Engineer: The target is the DUF3052 domain-containing protein from Actinomycetes: MSLAAKMYIPGDIQVPCVNLPTDIDLQDIHPWAASVETARQMVQDGKSPALFYFVENSAQLARNAEELLSLWESKVNFWLFYPKAPHLGTDLSRDKTWQQLGKLGPKGTRQVGIDDRWSCLYYKNSGK

The starting binder is a nanobody, with both chains numbered sequentially: QVQLQESGGGLVQPGGSLRLSCAASGRTVSTTVNSWFRQAPGKEREFVAVAVWTLGVAFYADSVQGRFTVSRDDAKNTVYLQMNSLKPEDTAVYYCAIDDRSGYYGYDTYWGQGTQVTVSS

Predicted complex (target, then binder):
Amino acid sequence: MSLAAKMYIPGDIQVPCVNLPTDIDLQDIHPWAASVETARQMVQDGKSPALFYFVENSAQLARNAEELLSLWESKVNFWLFYPKAPHLGTDLSRDKTWQQLGKLGPKGTRQVGIDDRWSCLYYKNSGK
Amino acid sequence: QVQLQESGGGLVQPGGSLRLSCAASGRTVSTTVNSWFRQAPGKEREFVAVAVWTLGVAFYADSVQGRFTVSRDDAKNTVYLQMNSLKPEDTAVYYCAIDDRSGYYGYDTYWGQGTQVTVSS
Repeated sequence: MSLAAKMYIPGDIQVPCVNLPTDIDLQDIHPWAASVETARQMVQDGKSPALFYFVENSAQLARNAEELLSLWESKVNFWLFYPKAPHLGTDLSRDKTWQQLGKLGPKGTRQVGIDDRWSCLYYKNSGK
Repeated sequence: QVQLQESGGGLVQPGGSLRLSCAASGRTVSTTVNSWFRQAPGKEREFVAVAVWTLGVAFYADSVQGRFTVSRDDAKNTVYLQMNSLKPEDTAVYYCAIDDRSGYYGYDTYWGQGTQVTVSS
């Protein structure tokens, strides 16, 4: 199964990415660097099913927490990307990332490994 | 201009306690994201703790969870790292940082000078 299929991304779209790193290979997914405002608008307009949001450690996840909460509250779907240790000296892991954002409300539902260096969690707010 | 003045480091025995202080000027700490990092000789700087004061939450590295606590004193515009049950592996230079948005999706991170903590019997 291709990476795009695992991540619910149609094969012919460009996916807006907030804080897109230079060292990631997204295979059959076509990323482009976007502001959060542009990325939010593209998802809300149905031009992408989700945006990609990159953080490198717990401090950065915390720094971006209010913005991630705003996306969640607005029901904008996102994949939250984090490095796999020891890449970038991260303290993050799947469980740590999930637990840290989860204390603020959002709950991830699916994990996809990208490669030896990156992984991500899917966030879709289905609440009423 | 933002400036951070760290203090409170020193030599302490295993099991002991220290409180690090980071006095800020040029920015009100209660509206920032404050973090602590540490760096041991020959190692990369590693995350210790972060506080999101506007949300009233704090997060800690697994290695310090339950032993370290962040707090602040708004009257002194100062943030603290209380370090209890110290271990030799906590020996490092500790850095206070605050993050401020610099406009278009950038953060300016302001760092203190670092303060040495040495845990040795």

Analyst: Every structure and outcome here is a computed prediction, with no experimental confirmation.

Engineer: Which way do the binder mutations Asp100 to Glu and Tyr107 to Trp shift affinity?

Analyst: Upward; predicted affinity rises. Both sit in CDR3. Trp107, like the tyrosine, rests against target Arg63 and Asn64 and hydrogen-bonds to Asn64, though it loses a hydrogen bond to the Arg63 backbone. Binder position 100 has no stable contact either way. The broader ring may cover the arginine better, but neither mutation is tested alone. This mutant becomes the baseline.

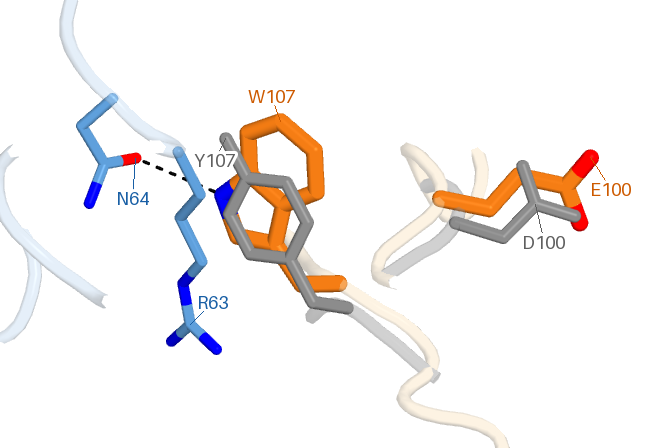
Tyr107 to Trp and Asp100 to Glu, with old side chains in gray, new ones in orange, and target Arg63 and Asn64 in blue. Dashes in these pictures mark polar contacts in a single prediction; some don't hold up in repeat predictions, and the text doesn't count them.

Engineer: Do Leu55 to Phe and Asp99 to Ser reduce binding?

Analyst: Yes, predicted binding falls sharply. In CDR2, Phe55 keeps the leucine's contacts with target Glu66 and Leu69 and adds Ala65 and Leu104. In CDR3, Ser99 trades packing and a salt bridge with target Arg63 for a backbone hydrogen bond. Losing the charge pair may outweigh the added packing, though the ring could also contribute. The baseline stays.

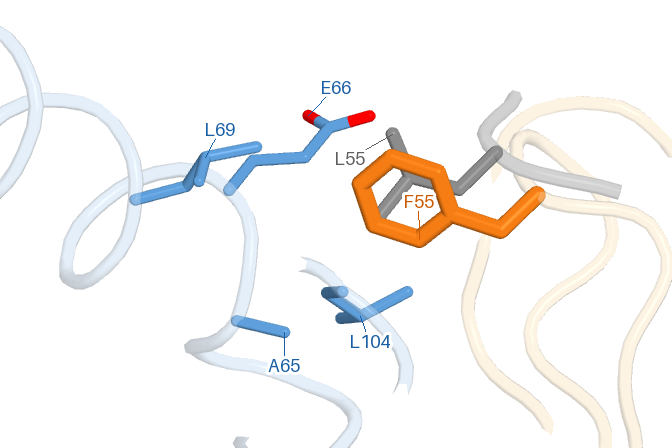
Leu55 to Phe, with target Ala65, Glu66, Leu69 and Leu104.

Engineer: Is it true that Phe59 to His would leave binding unaffected?

Analyst: No, binding is expected to drop steeply. Phe59, in CDR2, lies against target Ala62, Gln100 and Lys103, whereas the mutant cannot be placed reliably. Histidine is smaller and more polar, so it probably suits the alanine and the carbon stems of those longer side chains less well. Phe59 stays.

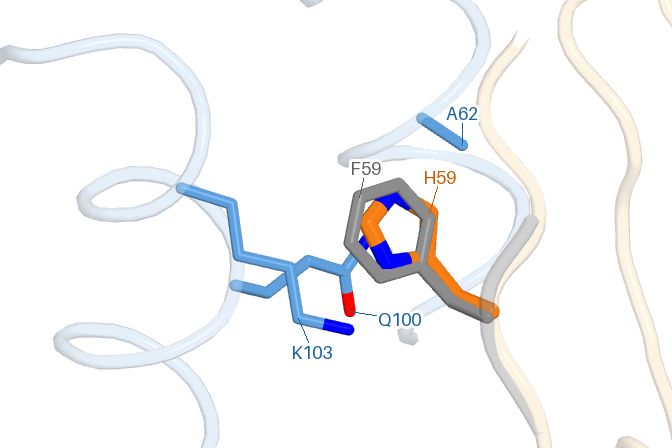
Phe59 to His, with target Ala62, Gln100 and Lys103.

Engineer: Do Tyr104 to Ser and Tyr105 to Ser make this a better binder?

Analyst: Yes, the prediction improves. In CDR3, Tyr104 has no stable contact and Tyr105 only grazes target Ser35. Ser104 brushes target Val36, Glu37 and Glu67, and Ser105 brushes target Asn19. Such faint contacts don't explain the gain, though shedding two underused rings may help the loop settle. Both serines join the baseline.

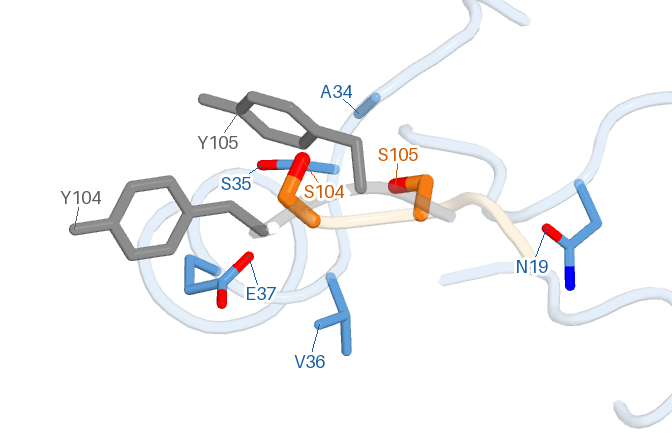
Tyr104 to Ser and Tyr105 to Ser, with target Asn19, Ala34, Ser35, Val36 and Glu37.

Engineer: Are the binder mutations Ser35 to Gly and Asp99 to Glu harmful or helpful to the complex?

Analyst: Very harmful, as modelled. In CDR1, Gly35 loses the serine's faint contact with target Ala59, while Glu99 keeps the packing and salt bridge with target Arg63. Binder Val50 also loses target Ala59, and binder Leu55 gains target Ala65 and Leu104. A longer acid or a more flexible backbone may shift how the nanobody sits. Neither mutation is kept.

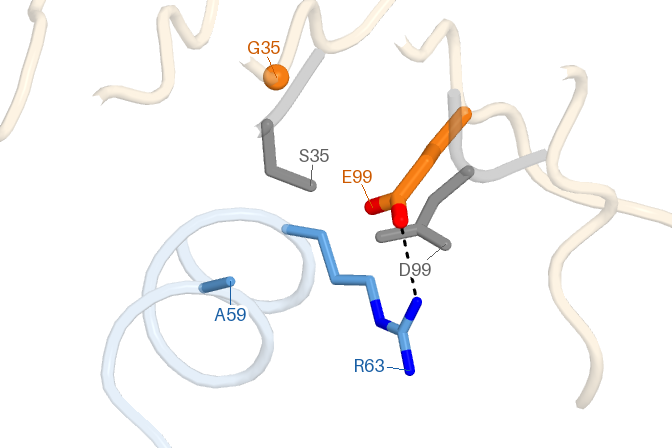
Asp99 to Glu and Ser35 to Gly, with target Ala59 and Arg63.

Engineer: Predict the direction in which Phe59 to Leu and Arg101 to Asn shift affinity.

Analyst: Downward; predicted affinity drops a long way. In the baseline, Phe59 meets target Ala62, Gln100, Lys103 and Leu104, and Arg101 in CDR3 forms a salt bridge with target Glu67. The mutant has no dependable bound arrangement. It removes both an aromatic face and a positive charge, and either could matter. The baseline stands.

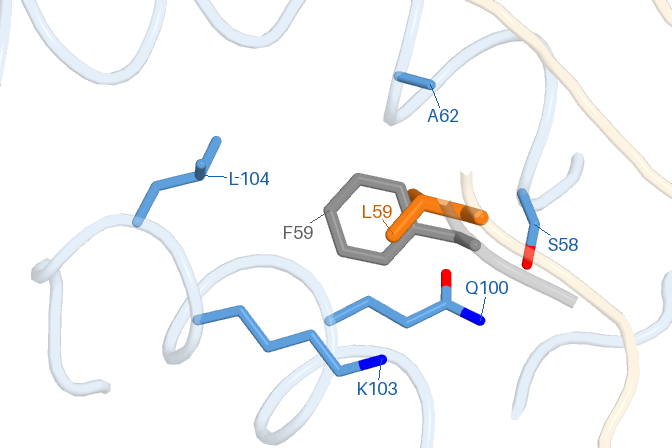
Phe59 to Leu, with target Ser58, Ala62, Gln100, Lys103 and Leu104.

Engineer: Does Arg101 to Pro reduce binding?

Analyst: Yes, it reduces predicted binding. The salt bridge to target Glu67 disappears, and proline makes no lasting contact in its place. The missing charge is a plausible cause, although proline may also constrain the loop. Arg101 stays.

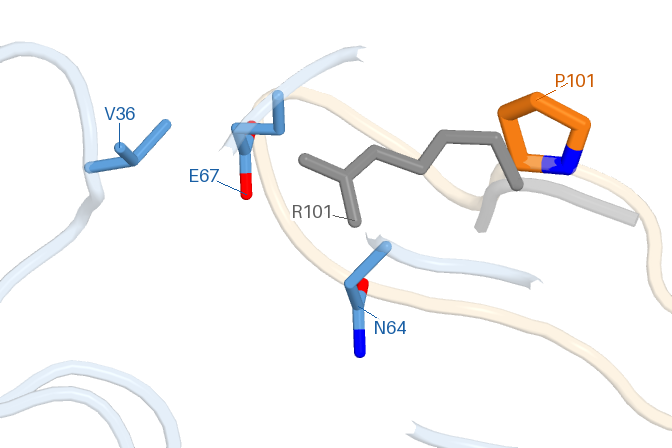
Arg101 to Pro, with target Val36, Asn64 and Glu67.

Engineer: Would Asp99 to Glu alone leave binding unaffected?

Analyst: No, computed binding drops. Glu99 keeps the salt bridge with target Arg63 but loses the aspartate's packing against it, suggesting that length matters as well as charge. The loss is milder than when Ser35 to Gly accompanies it, so that glycine probably carries its own cost. Asp99 stays.

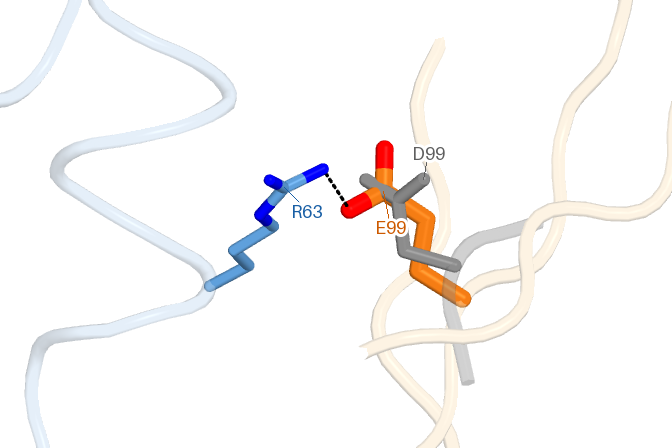
Asp99 to Glu, with target Arg63.

Engineer: Does Phe59 to Arg make this a better binder?

Analyst: No, a far worse one by prediction. The phenylalanine spans target Ala62, Gln100, Lys103 and Leu104, while the mutant's placement is too uncertain to assign contacts. A flexible, positive side chain probably fits poorly on a largely nonpolar patch beside a lysine. The baseline is unchanged.

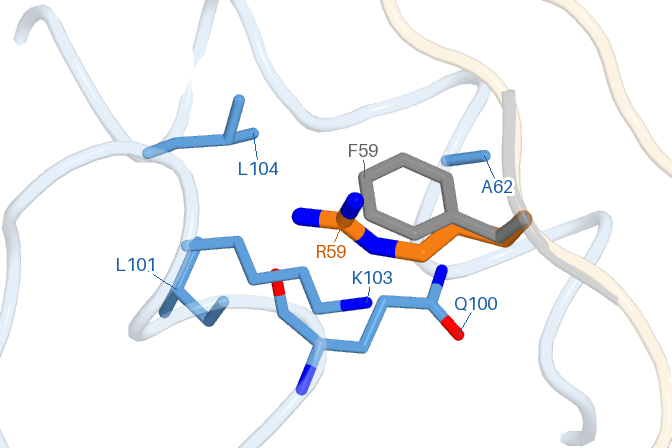
Phe59 to Arg, overlaid on the baseline's pose, with target Ala62, Gln100, Leu101, Lys103 and Leu104.

Engineer: Are Val33 to Pro and Asp99 to Glu harmful or helpful?

Analyst: Harmful, with a large predicted loss. Val33 in CDR1 and Asp99 both lean on target Arg63, and the mutant finds no convincing placement. It fares worse than Glu99 alone, so proline probably adds damage, perhaps by distorting the backbone beside that arginine. Neither is carried forward.

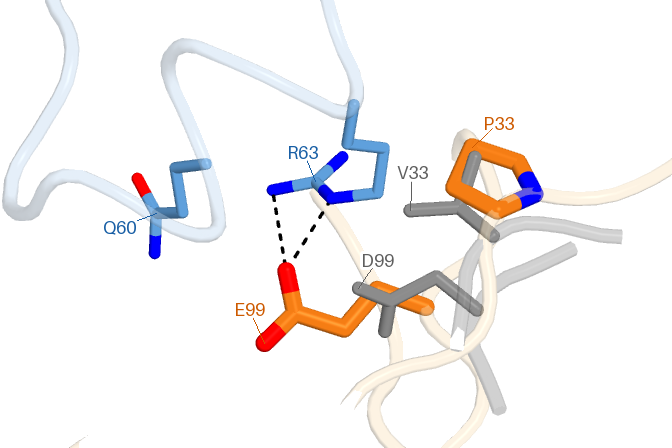
Asp99 to Glu and Val33 to Pro, with target Gln60 and Arg63.

Engineer: In which direction does Val52 to Asn shift affinity?

Analyst: Upward; affinity is expected to rise. Val52, in CDR2, simply rests on target Ala62. Asn52 hydrogen-bonds to that residue's backbone and to target Glu66. Nearby, binder Thr54 switches from hydrogen bonding to packing with Glu66, binder Val33 gains target Ala62, and binder Val50 gains target Ser58. The small amide seems to satisfy polar groups that valine cannot. Asn52 enters the baseline.

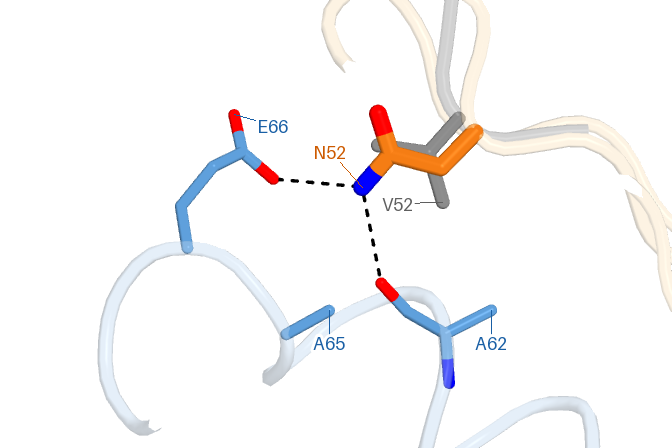
Val52 to Asn, with target Ala62, Ala65 and Glu66.

Engineer: Does Leu55 to Gly reduce binding?

Analyst: Yes, predicted binding falls greatly. Leu55 lies across target Ala65, Glu66 and Leu104, and without it the bound arrangement is uncertain. Glycine has no side chain to cover that patch and may also loosen CDR2. Leu55 stays.

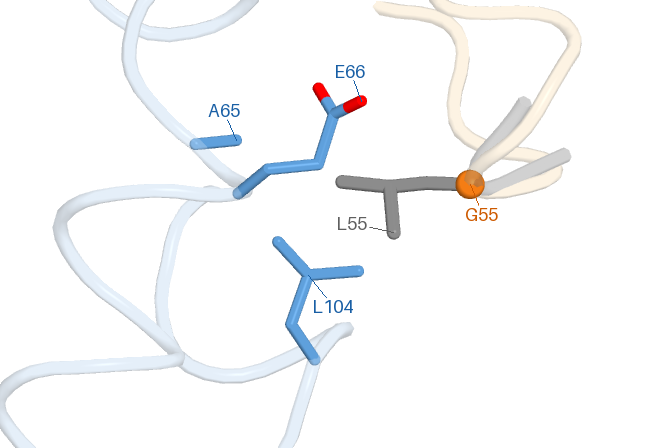
Leu55 to Gly, overlaid on the baseline's pose, with target Ala65, Glu66 and Leu104.

Engineer: Is it true that Gly56 to Arg and Ala58 to Ser would leave binding unaffected?

Analyst: Yes, modelled binding is essentially unaffected. In CDR2, position 56 makes no stable contact with either side chain, and position 58 only skims target Lys103 before and after. Both seem peripheral to the interface. Neither mutation is adopted.

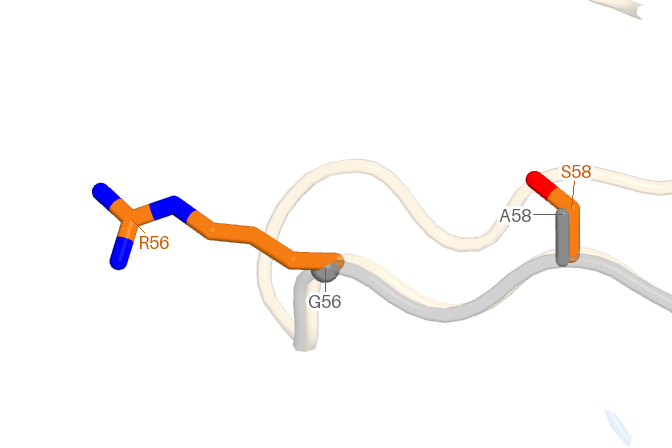
Ala58 to Ser and Gly56 to Arg in the binder.

Engineer: Do Asn34 to Ser and Gly106 to Arg make this a better binder?

Analyst: No, it is predicted to be about the same. Neither position 34 in CDR1 nor 106 in CDR3 engages the target steadily, before or after. Binder Ser104 and Ser105 gain hydrogen bonds to target Glu37 and Glu67, respectively, but these may do little more than replace bonds to water. The baseline stands.

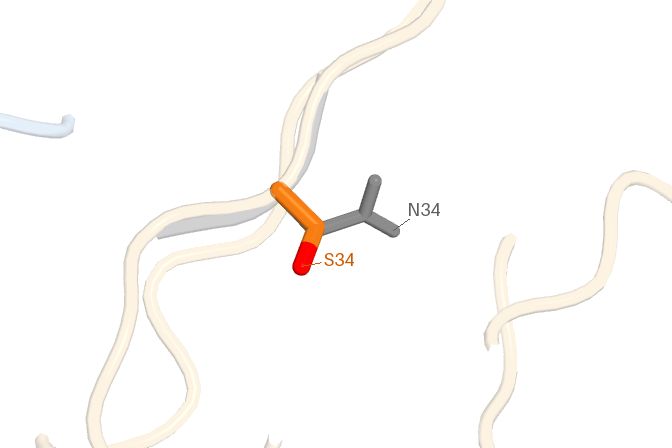
Asn34 to Ser in the binder.

Engineer: Is Asn52 to Phe harmful or helpful to the complex?

Analyst: Severely harmful in the prediction. Phenylalanine cannot make the asparagine's hydrogen bonds to target Glu66 and the Ala62 backbone, and no trustworthy pose emerges. Since the smaller, nonpolar valine is accommodated here, the ring probably also crowds the target helix. Asn52 stays.

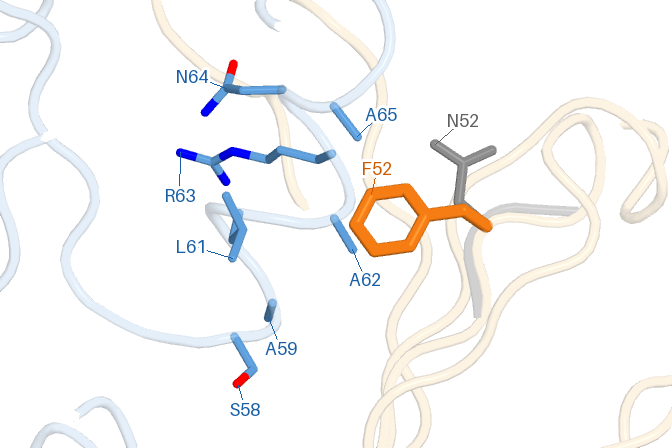
Asn52 to Phe, overlaid on the baseline's pose, with target residues including Leu61, Ala62, Arg63 and Ala65.

Engineer: Which way does Gly56 to Arg alone shift affinity?

Analyst: Neither way; predicted affinity is about unchanged. Neither residue holds a contact with the target, so the added charge apparently finds no partner. The baseline keeps Gly56.

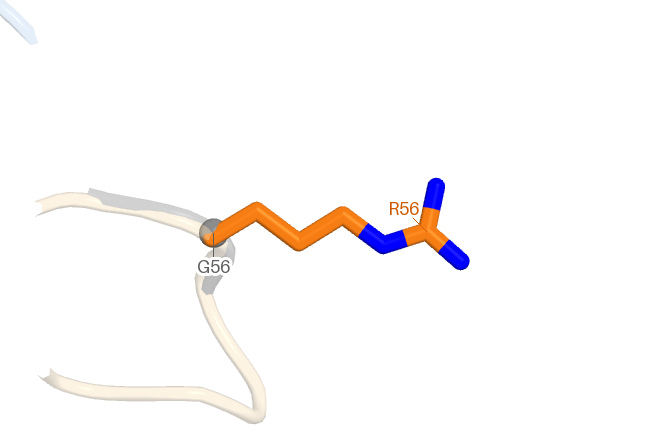
Gly56 to Arg in the binder.

Engineer: Do Phe59 to Ile and Asp99 to Ser reduce binding?

Analyst: Yes, computed binding drops heavily. In the baseline, Phe59 sits against target Ala62 and Gln100, and Asp99 pairs with target Arg63. The mutant's contacts cannot be assigned with confidence. Branched isoleucine may be a poor substitute for a flat ring, and serine lacks the charge, but their shares of the loss are unknown. Neither is kept.

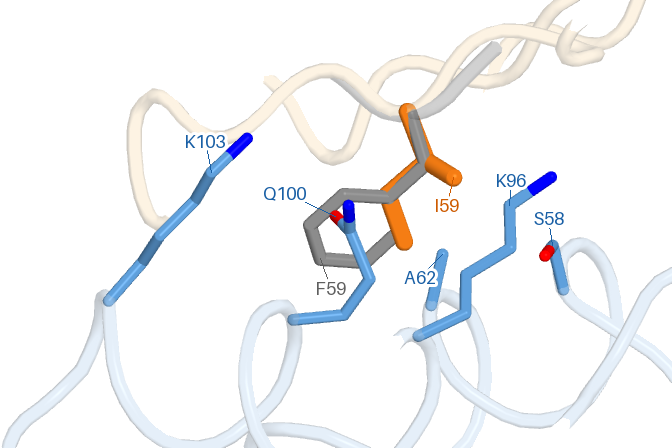
Phe59 to Ile, with target Ser58, Ala62, Lys96, Gln100 and Lys103.

Engineer: Would Val50 to Ser and Leu55 to Ile leave binding unaffected?

Analyst: No, binding is expected to drop. Val50, in CDR2, fits against target Ser58, Ala59 and Ala62, which Ser50 hardly reaches. Ile55 keeps the leucine's contacts with target Ala65, Glu66 and Leu104. Binder Val57 gains target Lys103, and binder Phe59 gains target Ser58 and Leu61, without making up the difference. Lost nonpolar packing at position 50 is a plausible cause, though it isn't isolated. The baseline stays.

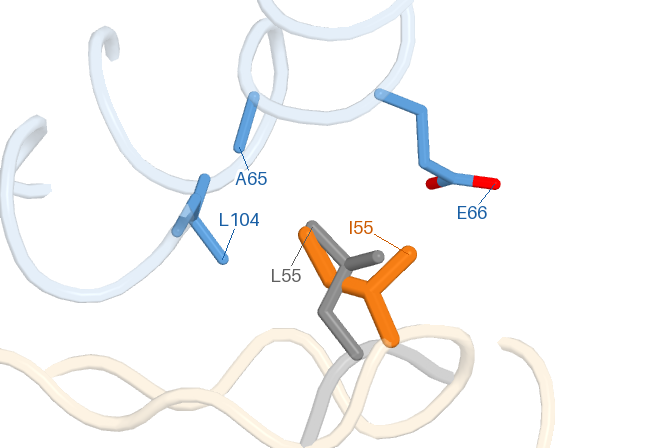
Leu55 to Ile, with target Ala65, Glu66 and Leu104.

Engineer: Which design is best overall?

Analyst: The one carrying Val52 to Asn, Asp100 to Glu, Tyr104 to Ser, Tyr105 to Ser and Tyr107 to Trp. Its interface is confidently modelled, and it is predicted to bind far better than the starting design: QVQLQESGGGLVQPGGSLRLSCAASGRTVSTTVNSWFRQAPGKEREFVAVANWTLGVAFYADSVQGRFTVSRDDAKNTVYLQMNSLKPEDTAVYYCAIDERSGSSGWDTYWGQGTQVTVSS

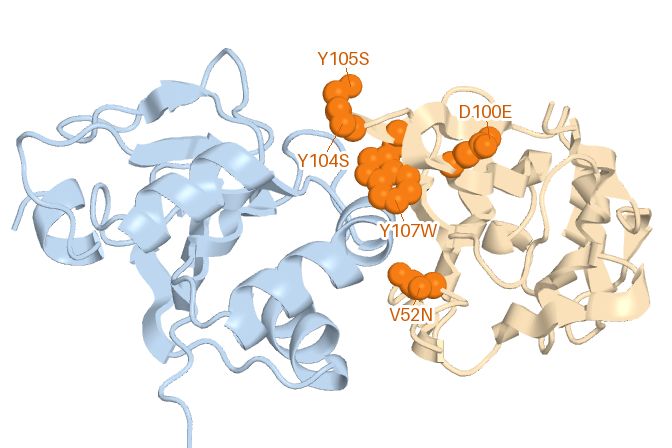
The final complex, with the target in pale blue, the binder in pale orange, and side chains that differ from the start as orange spheres.

Engineer: What does this target want from a binder?

Analyst: The predictions favor close nonpolar packing on the target's helical surface around Ala59, Ala62 and Leu104. That means Phe at binder position 59, where every mutant with a replacement fares far worse, a substantial hydrophobic side chain such as Leu at 55, and probably Val at 50 and 33.

Around that packing, they favor well-fitted polar partners: binder Asn52 for target Glu66 and the Ala62 backbone, the short acid Asp99 for target Arg63, and Arg101, which can pair with target Glu67, although that bridge is not a steady feature of the final model. Binder Trp107, against target Arg63 and Asn64, and serines at binder positions 104 and 105 are supported only through paired mutations.

The framework also takes part, though its contacts are untested. Phe37 and Phe47 meet target Ala59, while Tyr60 and Asp62 engage target Lys96.

The predictions disfavor a bulky ring at binder position 52, glycine at 55 and probably 35, proline at 101 and probably 33, and a longer or probably an uncharged residue at 99. They show no benefit from adding arginine at 56 or 106, where it has no steady partner on the target.